The target was a gamma-butyrobetaine hydroxylase-like N-terminal domain-containing protein from Pseudomonadota.

Target sequence: MPYPTDITLKKASRRLLISFDDGQTFDYSCEFLRVYSQSAEVTGHAPGQEKLQLDKQDVGIEAISPVGNYAIRLHFDDGHDSGLYTWERLYELGQNYQACWVDYLRRVMRAGHSHPDLTRLKKEAGK

Starting antibody Fv, numbered sequentially along each chain: VH: EVQLQESGPSLVKPSQTLSLTCSVTGDEEFLALLSWIRKFPGNKLEYMGYIYFPEQTEYHPSLKSRISITRDTSKNQYYLQLNSVTTEDTATYYCARGHPEYWGQGTSVTVSS VL: DIVLTQSPATLSVTPGDSVSLSCRASQSVSKYLHWYQQKSHESPRLLIKYATDRLSGIPSRFSGSGSGTDFTLSINSVETEDFGMYFCQQSKNRLSTFGGGTKLEIK

This is the structural model for those sequences.
Amino acid sequence: MPYPTDITLKKASRRLLISFDDGQTFDYSCEFLRVYSQSAEVTGHAPGQEKLQLDKQDVGIEAISPVGNYAIRLHFDDGHDSGLYTWERLYELGQNYQACWVDYLRRVMRAGHSHPDLTRLKKEAGK
Amino acid sequence: EVQLQESGPSLVKPSQTLSLTCSVTGDEEFLALLSWIRKFPGNKLEYMGYIYFPEQTEYHPSLKSRISITRDTSKNQYYLQLNSVTTEDTATYYCARGHPEYWGQGTSVTVSS
Amino acid sequence: DIVLTQSPATLSVTPGDSVSLSCRASQSVSKYLHWYQQKSHESPRLLIKYATDRLSGIPSRFSGSGSGTDFTLSINSVETEDFGMYFCQQSKNRLSTFGGGTKLEIK
């Protein structure tokens, strides 16, 4: 299991960068992390619309706190701070970042909602 | 921008304790692997040890009995303590972050009576 | 302990020459081998991480190769600013080790 060697929060751009000891570096938007939170409020990987997180494009992370030696808690500026992010979870999300994002956008579309990235993808597909 | 700066005495007497501080400034950073490395006269580098999340440390075997690496998260500072120094501990001391990827400017320490 | 042996200890070259610096590990470090440059009165600078990955801002004349136990740093057409010390470092274990260094000096 790779372990992080550096975690950098870029507040202005709302990005979290994590470098792991196997050489991988992942760049997550705060929105991505927010909509894939594994808290009881959000089921991160659960299918279904009832827990779908919407309108998080402008959410940032205001603080990071340790939980044991395996994880961090991310404190989002919309008040969400109940999600735990283990190193394993962060690595998995980083490896699957694009696929997870596409899946999220598909769930947003199926629920009848819009998203700037979904609008852009529809325009590109119409070409 | 993250910067590292070592500080502490430039002269220490044999048998005393060397204490150095690494101050981290710049972009917000919650977790890093923070290392202490020294360069001896003759351009040899020694990896002394690290401190890692939350307080895990590991030290070079030859230093294990007399080294301590600690941190103060509220001050964003890291500390090296090396007990019972001899003239063989004369070196330039660096703190470094990552594997290490980012290095401080270094601080020169002479152990002499 | 993983011992890194760098050779040669000193390389004397004329600017424009191409050189290769060797680092050998006492046991496999996979790709967890990194190369640093240290000029006089400066802190070490990371050039290559994970055997082959050149950092942003490092000139393309620097390249790394190898895996396991045998690693090479190549400098194609040495420039005057390249003279100094070069170190390899392994991170297969979090408690890492450095090689003894190679001094690149003007002939």

All structures and binding effects described here were computed, and would need experiments to confirm them.

In round 1, the predicted binding call for heavy F30→N with light Y50→S was a large loss. Heavy F30 had rested against target I64, while light Y50 lay across target D22 and G23 and hydrogen-bonded to the G23 backbone. The variant could not be placed reliably, perhaps because both aromatic rings had given way to small polar groups.

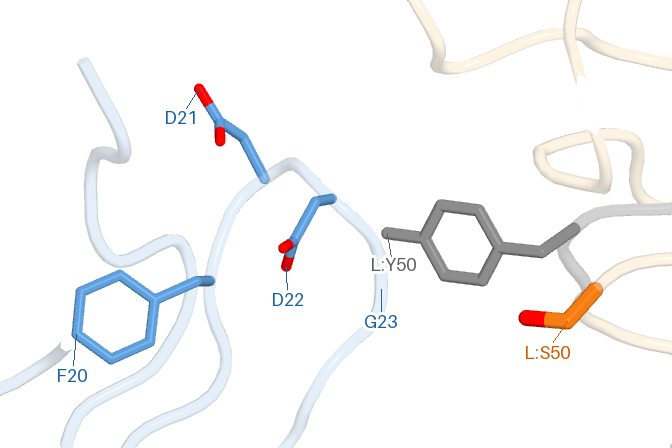
Light Y50→S beside target F20 to G23, with the old side chain gray, the new one orange and target residues blue. The close-ups each come from a single predicted structure, whose polar contacts are dashed; a bond that most other predictions lack is treated as absent in the text.

In round 2, the variant with heavy F30→I and light R94→M seemed, in the prediction, to bind less strongly than the parent. Isoleucine kept heavy position 30 hydrophobic but lacked the flat ring, and methionine removed a charge that had only grazed target Y3. The pose was again uncertain, leaving the cause unresolved.

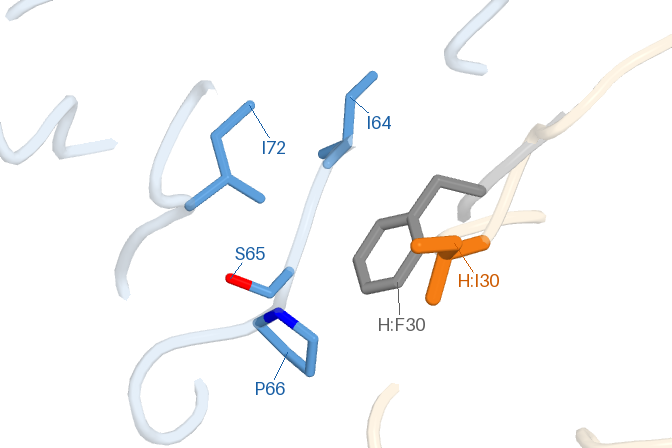
Heavy F30→I near target I64, S65, P66 and I72.

With heavy F30→Y in round 3, computed binding stayed put. The tyrosine gave up the contact with target I64 and brushed target D6, I7 and T8 instead. Another aromatic residue was apparently tolerated, but it was not carried forward.

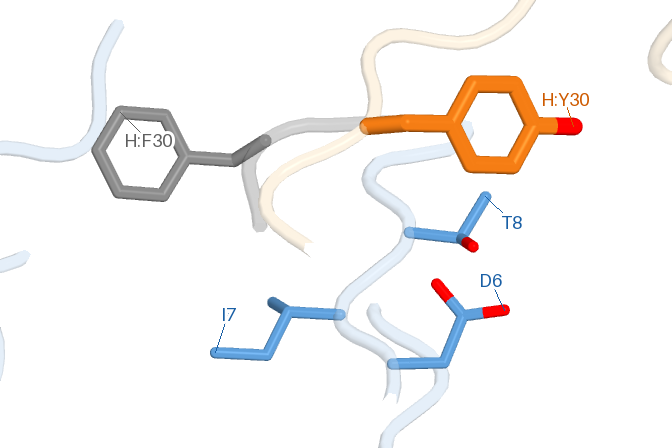
Heavy F30→Y near target D6, I7 and T8, with the old binder laid onto the new pose.

Round 4 combined light Y32→F and light Y50→N, and the predicted call was a loss. Both tyrosines had leaned on target D22. One lost its hydroxyl and the other its ring, but no dependable pose emerged to show which mattered.

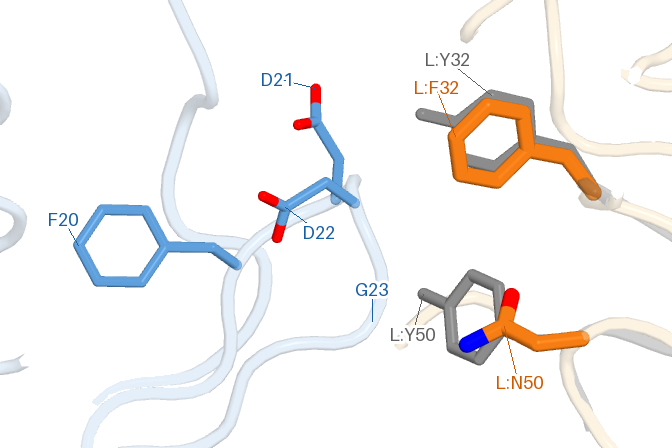
Light Y50→N and Y32→F near target F20 to G23, with the variant laid onto the earlier design's pose.

In round 5, the heavy H99→N variant appeared in the model to bind more strongly, and it became the parent. This CDR-H3 residue went from skimming target T5 and F20 to skimming target T5 and D21, which explained little. The benefit may have been indirect, since heavy F30 now settled against target I7.

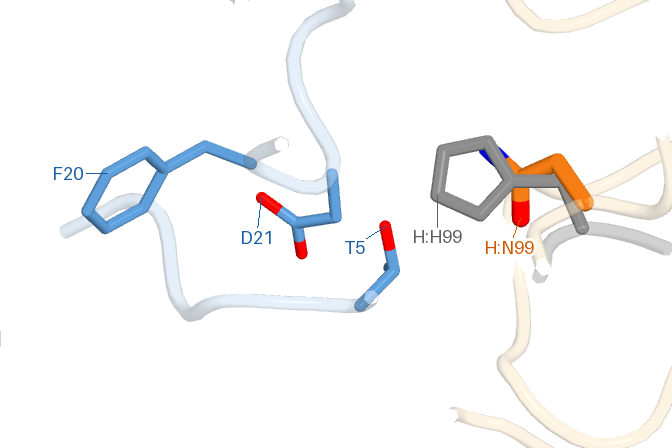
Heavy H99→N near target T5, F20 and D21.

With heavy E29→T and heavy L31→I in round 6, predicted binding went up, and both were kept. Heavy E29 had made no lasting contact, whereas T29 hydrogen-bonded to the target I7 backbone. Removing a negative charge near acidic target D6 may also have helped. Heavy position 31 lost its faint contacts with target D6 and I7, and heavy F53 left target I72. Neither mutation was tested alone.

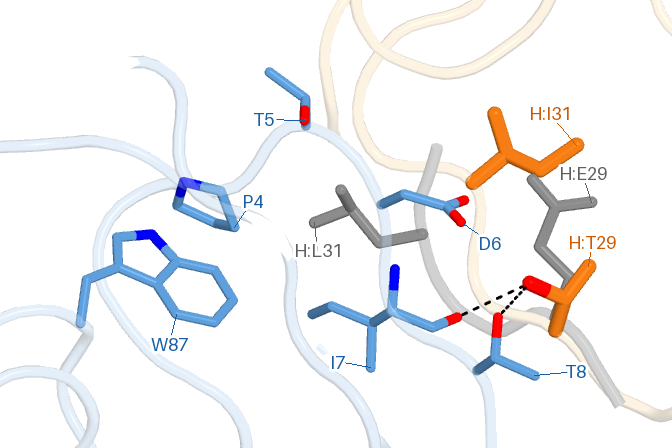
Heavy E29→T and L31→I near target P4 to T8 and W87.

The computed call for heavy L34→F in round 7 was no change. Neither side chain engaged the target consistently, so the added bulk offered no evident benefit, and leucine stayed.

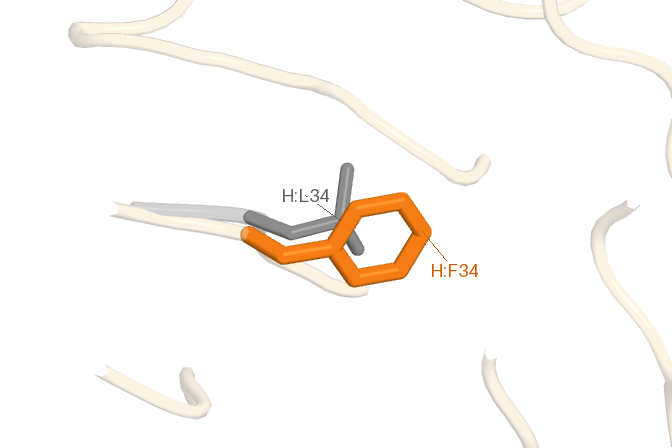
Heavy L34→F, with no target residue close enough to be drawn.

In round 8, the variant with heavy P54→A and heavy E55→D was predicted to bind about as strongly as the parent, which was retained. In CDR-H2, the proline had touched target G68 and N69, while alanine reached only G68. Heavy position 55 had no stable partner in either form. New packing of heavy F53 on target I72 and heavy N99 on target T5 may have offset the lost contact.

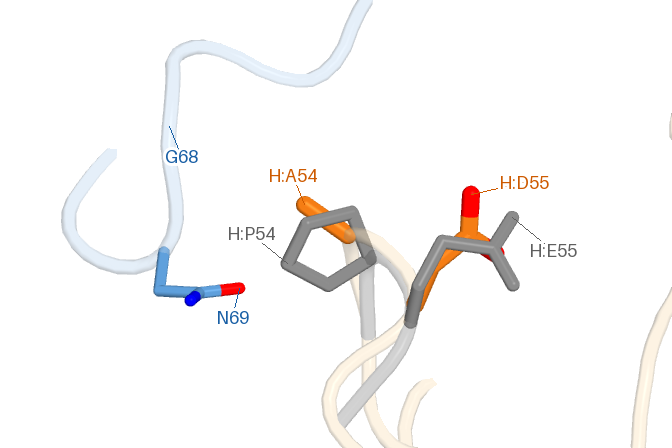
Heavy P54→A and E55→D near target G68 and N69.

With heavy P54→Y and heavy G98→H in round 9, modelled binding went down. The tyrosine traded target G68 and N69 for contact with target P66 and a hydrogen bond to the target I64 backbone. Heavy position 98 shifted its marginal contact from target T5 to D6. Either larger side chain might have disturbed the fit of its loop, despite the new bond.

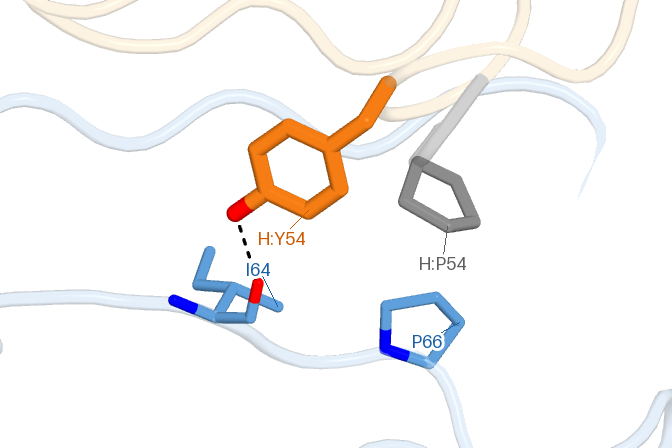
Heavy P54→Y near target I64 and P66, with the old binder laid onto the new pose.

For heavy F30→S with heavy F53→Y in round 10, the predicted call was a large loss. Heavy F30 had packed against target I7 and bonded to it backbone to backbone. Serine only grazed target I64 and P66, and heavy I31 took over the I7 contacts. Heavy Y53 still covered target P66, G68 and N69 and added a bond to the G68 backbone, but lost target W87. Heavy A32 also left target T5. The new polar bond probably could not repay the lost hydrophobic packing.

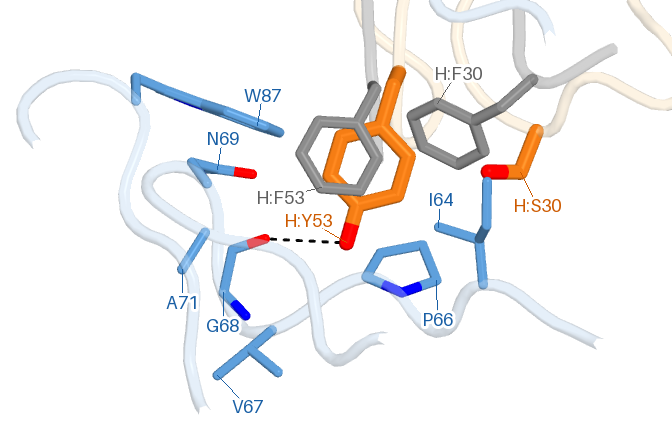
Heavy F53→Y and F30→S near target I64, P66, G68, N69 and W87.

In round 11, the variant with heavy T29→I and light R94→G appeared in the model to bind far less strongly than the parent. Heavy T29 had hydrogen-bonded to the target I7 backbone, and isoleucine has no hydroxyl to offer there. Glycine may also have loosened CDR-L3, where light R94 had only brushed target Y3. With no trustworthy pose, both explanations remained tentative.

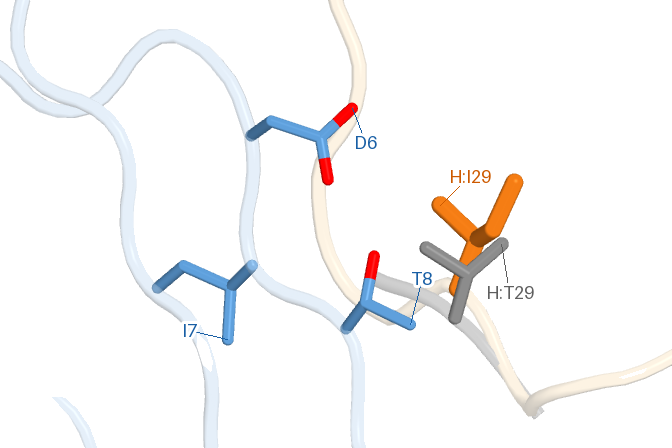
Heavy T29→I near target D6, I7 and T8.

With heavy F30→L and light Y50→L in round 12, predicted binding went down. Heavy L30 preserved the backbone bond and packing at target I7, and heavy R97 gained packing on target D6. Light L50 kept target G23 but lost D22. This hinted that an aliphatic side chain covered that polar loop less well than a ring, although the mutations were not separated.

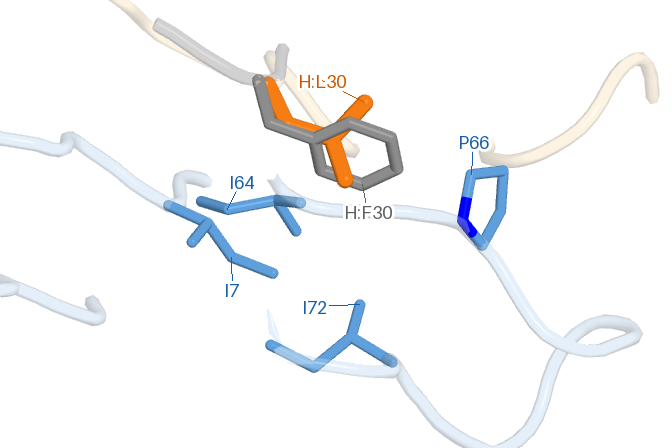
Heavy F30→L near target I7, I64, P66 and I72.

The computed call for heavy L33→I with heavy G98→P in round 13 was a loss. Heavy I33 still touched target T5 but no longer bonded to its backbone, and heavy P98 lost glycine's slight contact with T5. The branched isoleucine or rigid proline may have distorted the pairing with this target strand. New contacts from heavy D27 to target T8 and heavy P100 to target D6 did not make up for it.

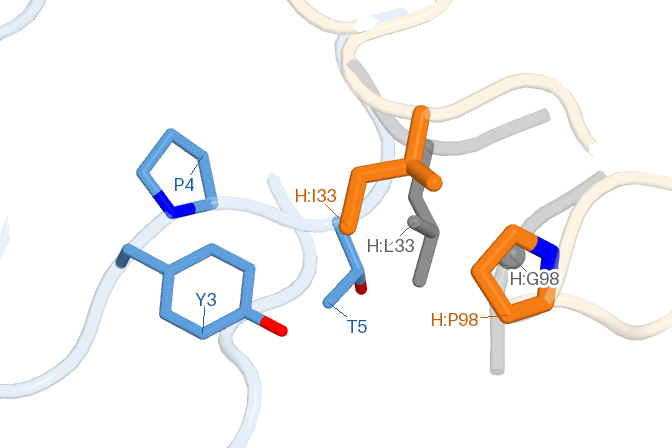
Heavy L33→I and G98→P near target Y3, P4 and T5.

In round 14, the variant with heavy D27→W and light Y50→N was predicted to bind less strongly than the parent. Heavy D27 had lain just within reach of target K10, while tryptophan found no lasting partner. Light N50 only skimmed target D22 and G23, where the ring had packed. Weaker coverage of this loop could have contributed, even though heavy A32 gained a backbone bond with target T5.

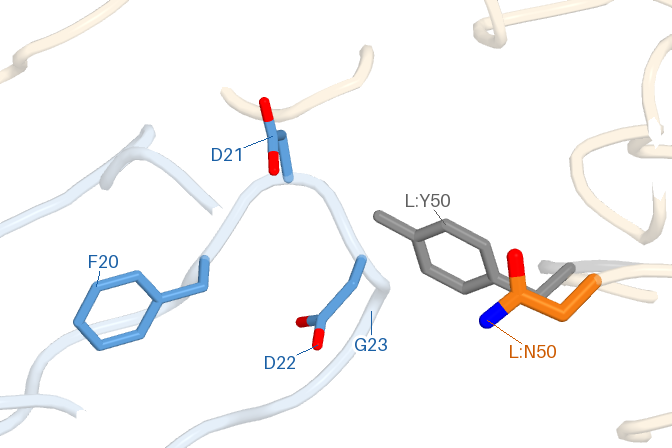
Light Y50→N near target F20 to G23.

With heavy A32→G and heavy P54→A in round 15, predicted binding went up, and the variant became the parent. Both residues lost contact: glycine loosened its hold on target T5, and alanine kept target G68 but not N69. Elsewhere, heavy F30 lost target I7, heavy F53 lost target N69, and light Y32 lost target D22. However, heavy E28 formed a salt bridge with target K10, and heavy T29 packed on target L9 and bonded to it backbone to backbone. Glycine may have let CDR-H1 realign along the strand. The neutral result of round 8, which also included heavy A54, fitted that reading without proving it.

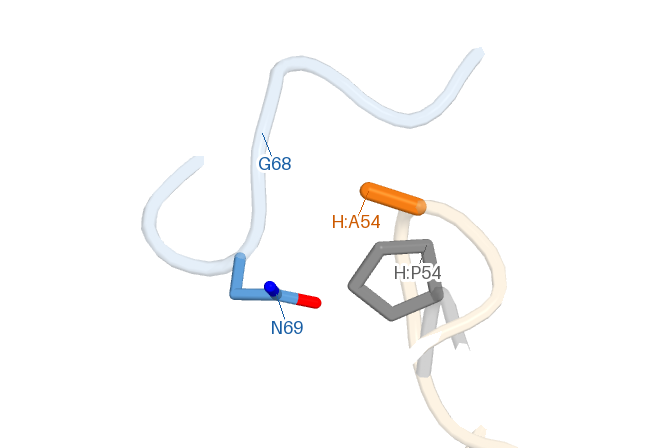
Heavy P54→A near target G68 and N69.

For heavy Y102→I with light Y50→H in round 16, the predicted call was no change, and the parent stood. Heavy position 102 lost a marginal contact with target D6. Light H50 kept the packing on target D22 and G23 and the bond to the target D21 backbone, but lost the G23 bond and D21 packing. Heavy Y52 gained contact with target Y3 and N69, and heavy F53 with target I72. A polar ring appeared to be a workable substitute for the light-chain tyrosine.

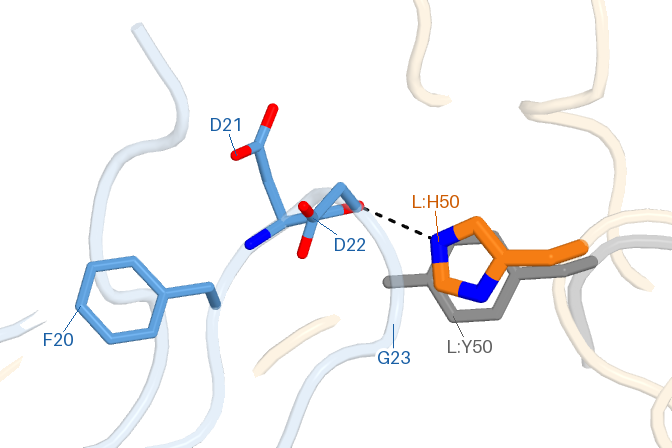
Light Y50→H near target F20 to G23.

The best design came from round 15 and carried heavy E29→T, L31→I, A32→G, P54→A and H99→N. It had a confidently modelled interface and was predicted to bind far better than the starting antibody.

Final sequence: VH: EVQLQESGPSLVKPSQTLSLTCSVTGDETFIGLLSWIRKFPGNKLEYMGYIYFAEQTEYHPSLKSRISITRDTSKNQYYLQLNSVTTEDTATYYCARGNPEYWGQGTSVTVSS VL: DIVLTQSPATLSVTPGDSVSLSCRASQSVSKYLHWYQQKSHESPRLLIKYATDRLSGIPSRFSGSGSGTDFTLSINSVETEDFGMYFCQQSKNRLSTFGGGTKLEIK

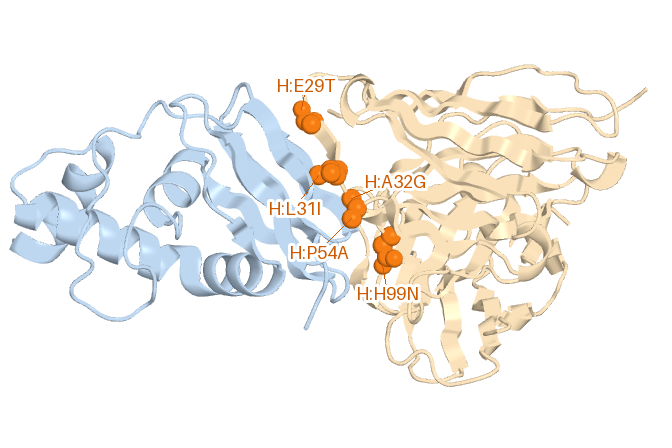
The final complex, with the target pale blue, the binder pale orange and side chains that differ from the start as orange spheres.

Overall, the predictions favored a CDR-H1 running along the target strand, with heavy T29, I31 and L33 making backbone bonds to target L9, I7 and T5. Complementary charges flanked this pairing: acidic heavy E28 met target K10, and basic heavy R97 met target D6 while hydrogen-bonding to target T8. Heavy F53 supplied a nonpolar ring for target P4, I7, P66 and W87, and heavy Y52 packed on and bonded to target P4. The target loop from D21 to G23 suited a hydrogen-bonding ring at light position 50, supported by a bond from light K31 to the target D22 backbone.

The favored designs also had an aromatic residue at heavy position 30, small residues at heavy positions 32 and 54, and asparagine at heavy position 99. The predictions argued against non-aromatic residues at heavy 30 or light 50, isoleucine at heavy 29 or 33, tyrosine at heavy 53 or 54, and replacing heavy G98 or light R94. All of these cautions came from paired mutations, so they applied less certainly to any single position.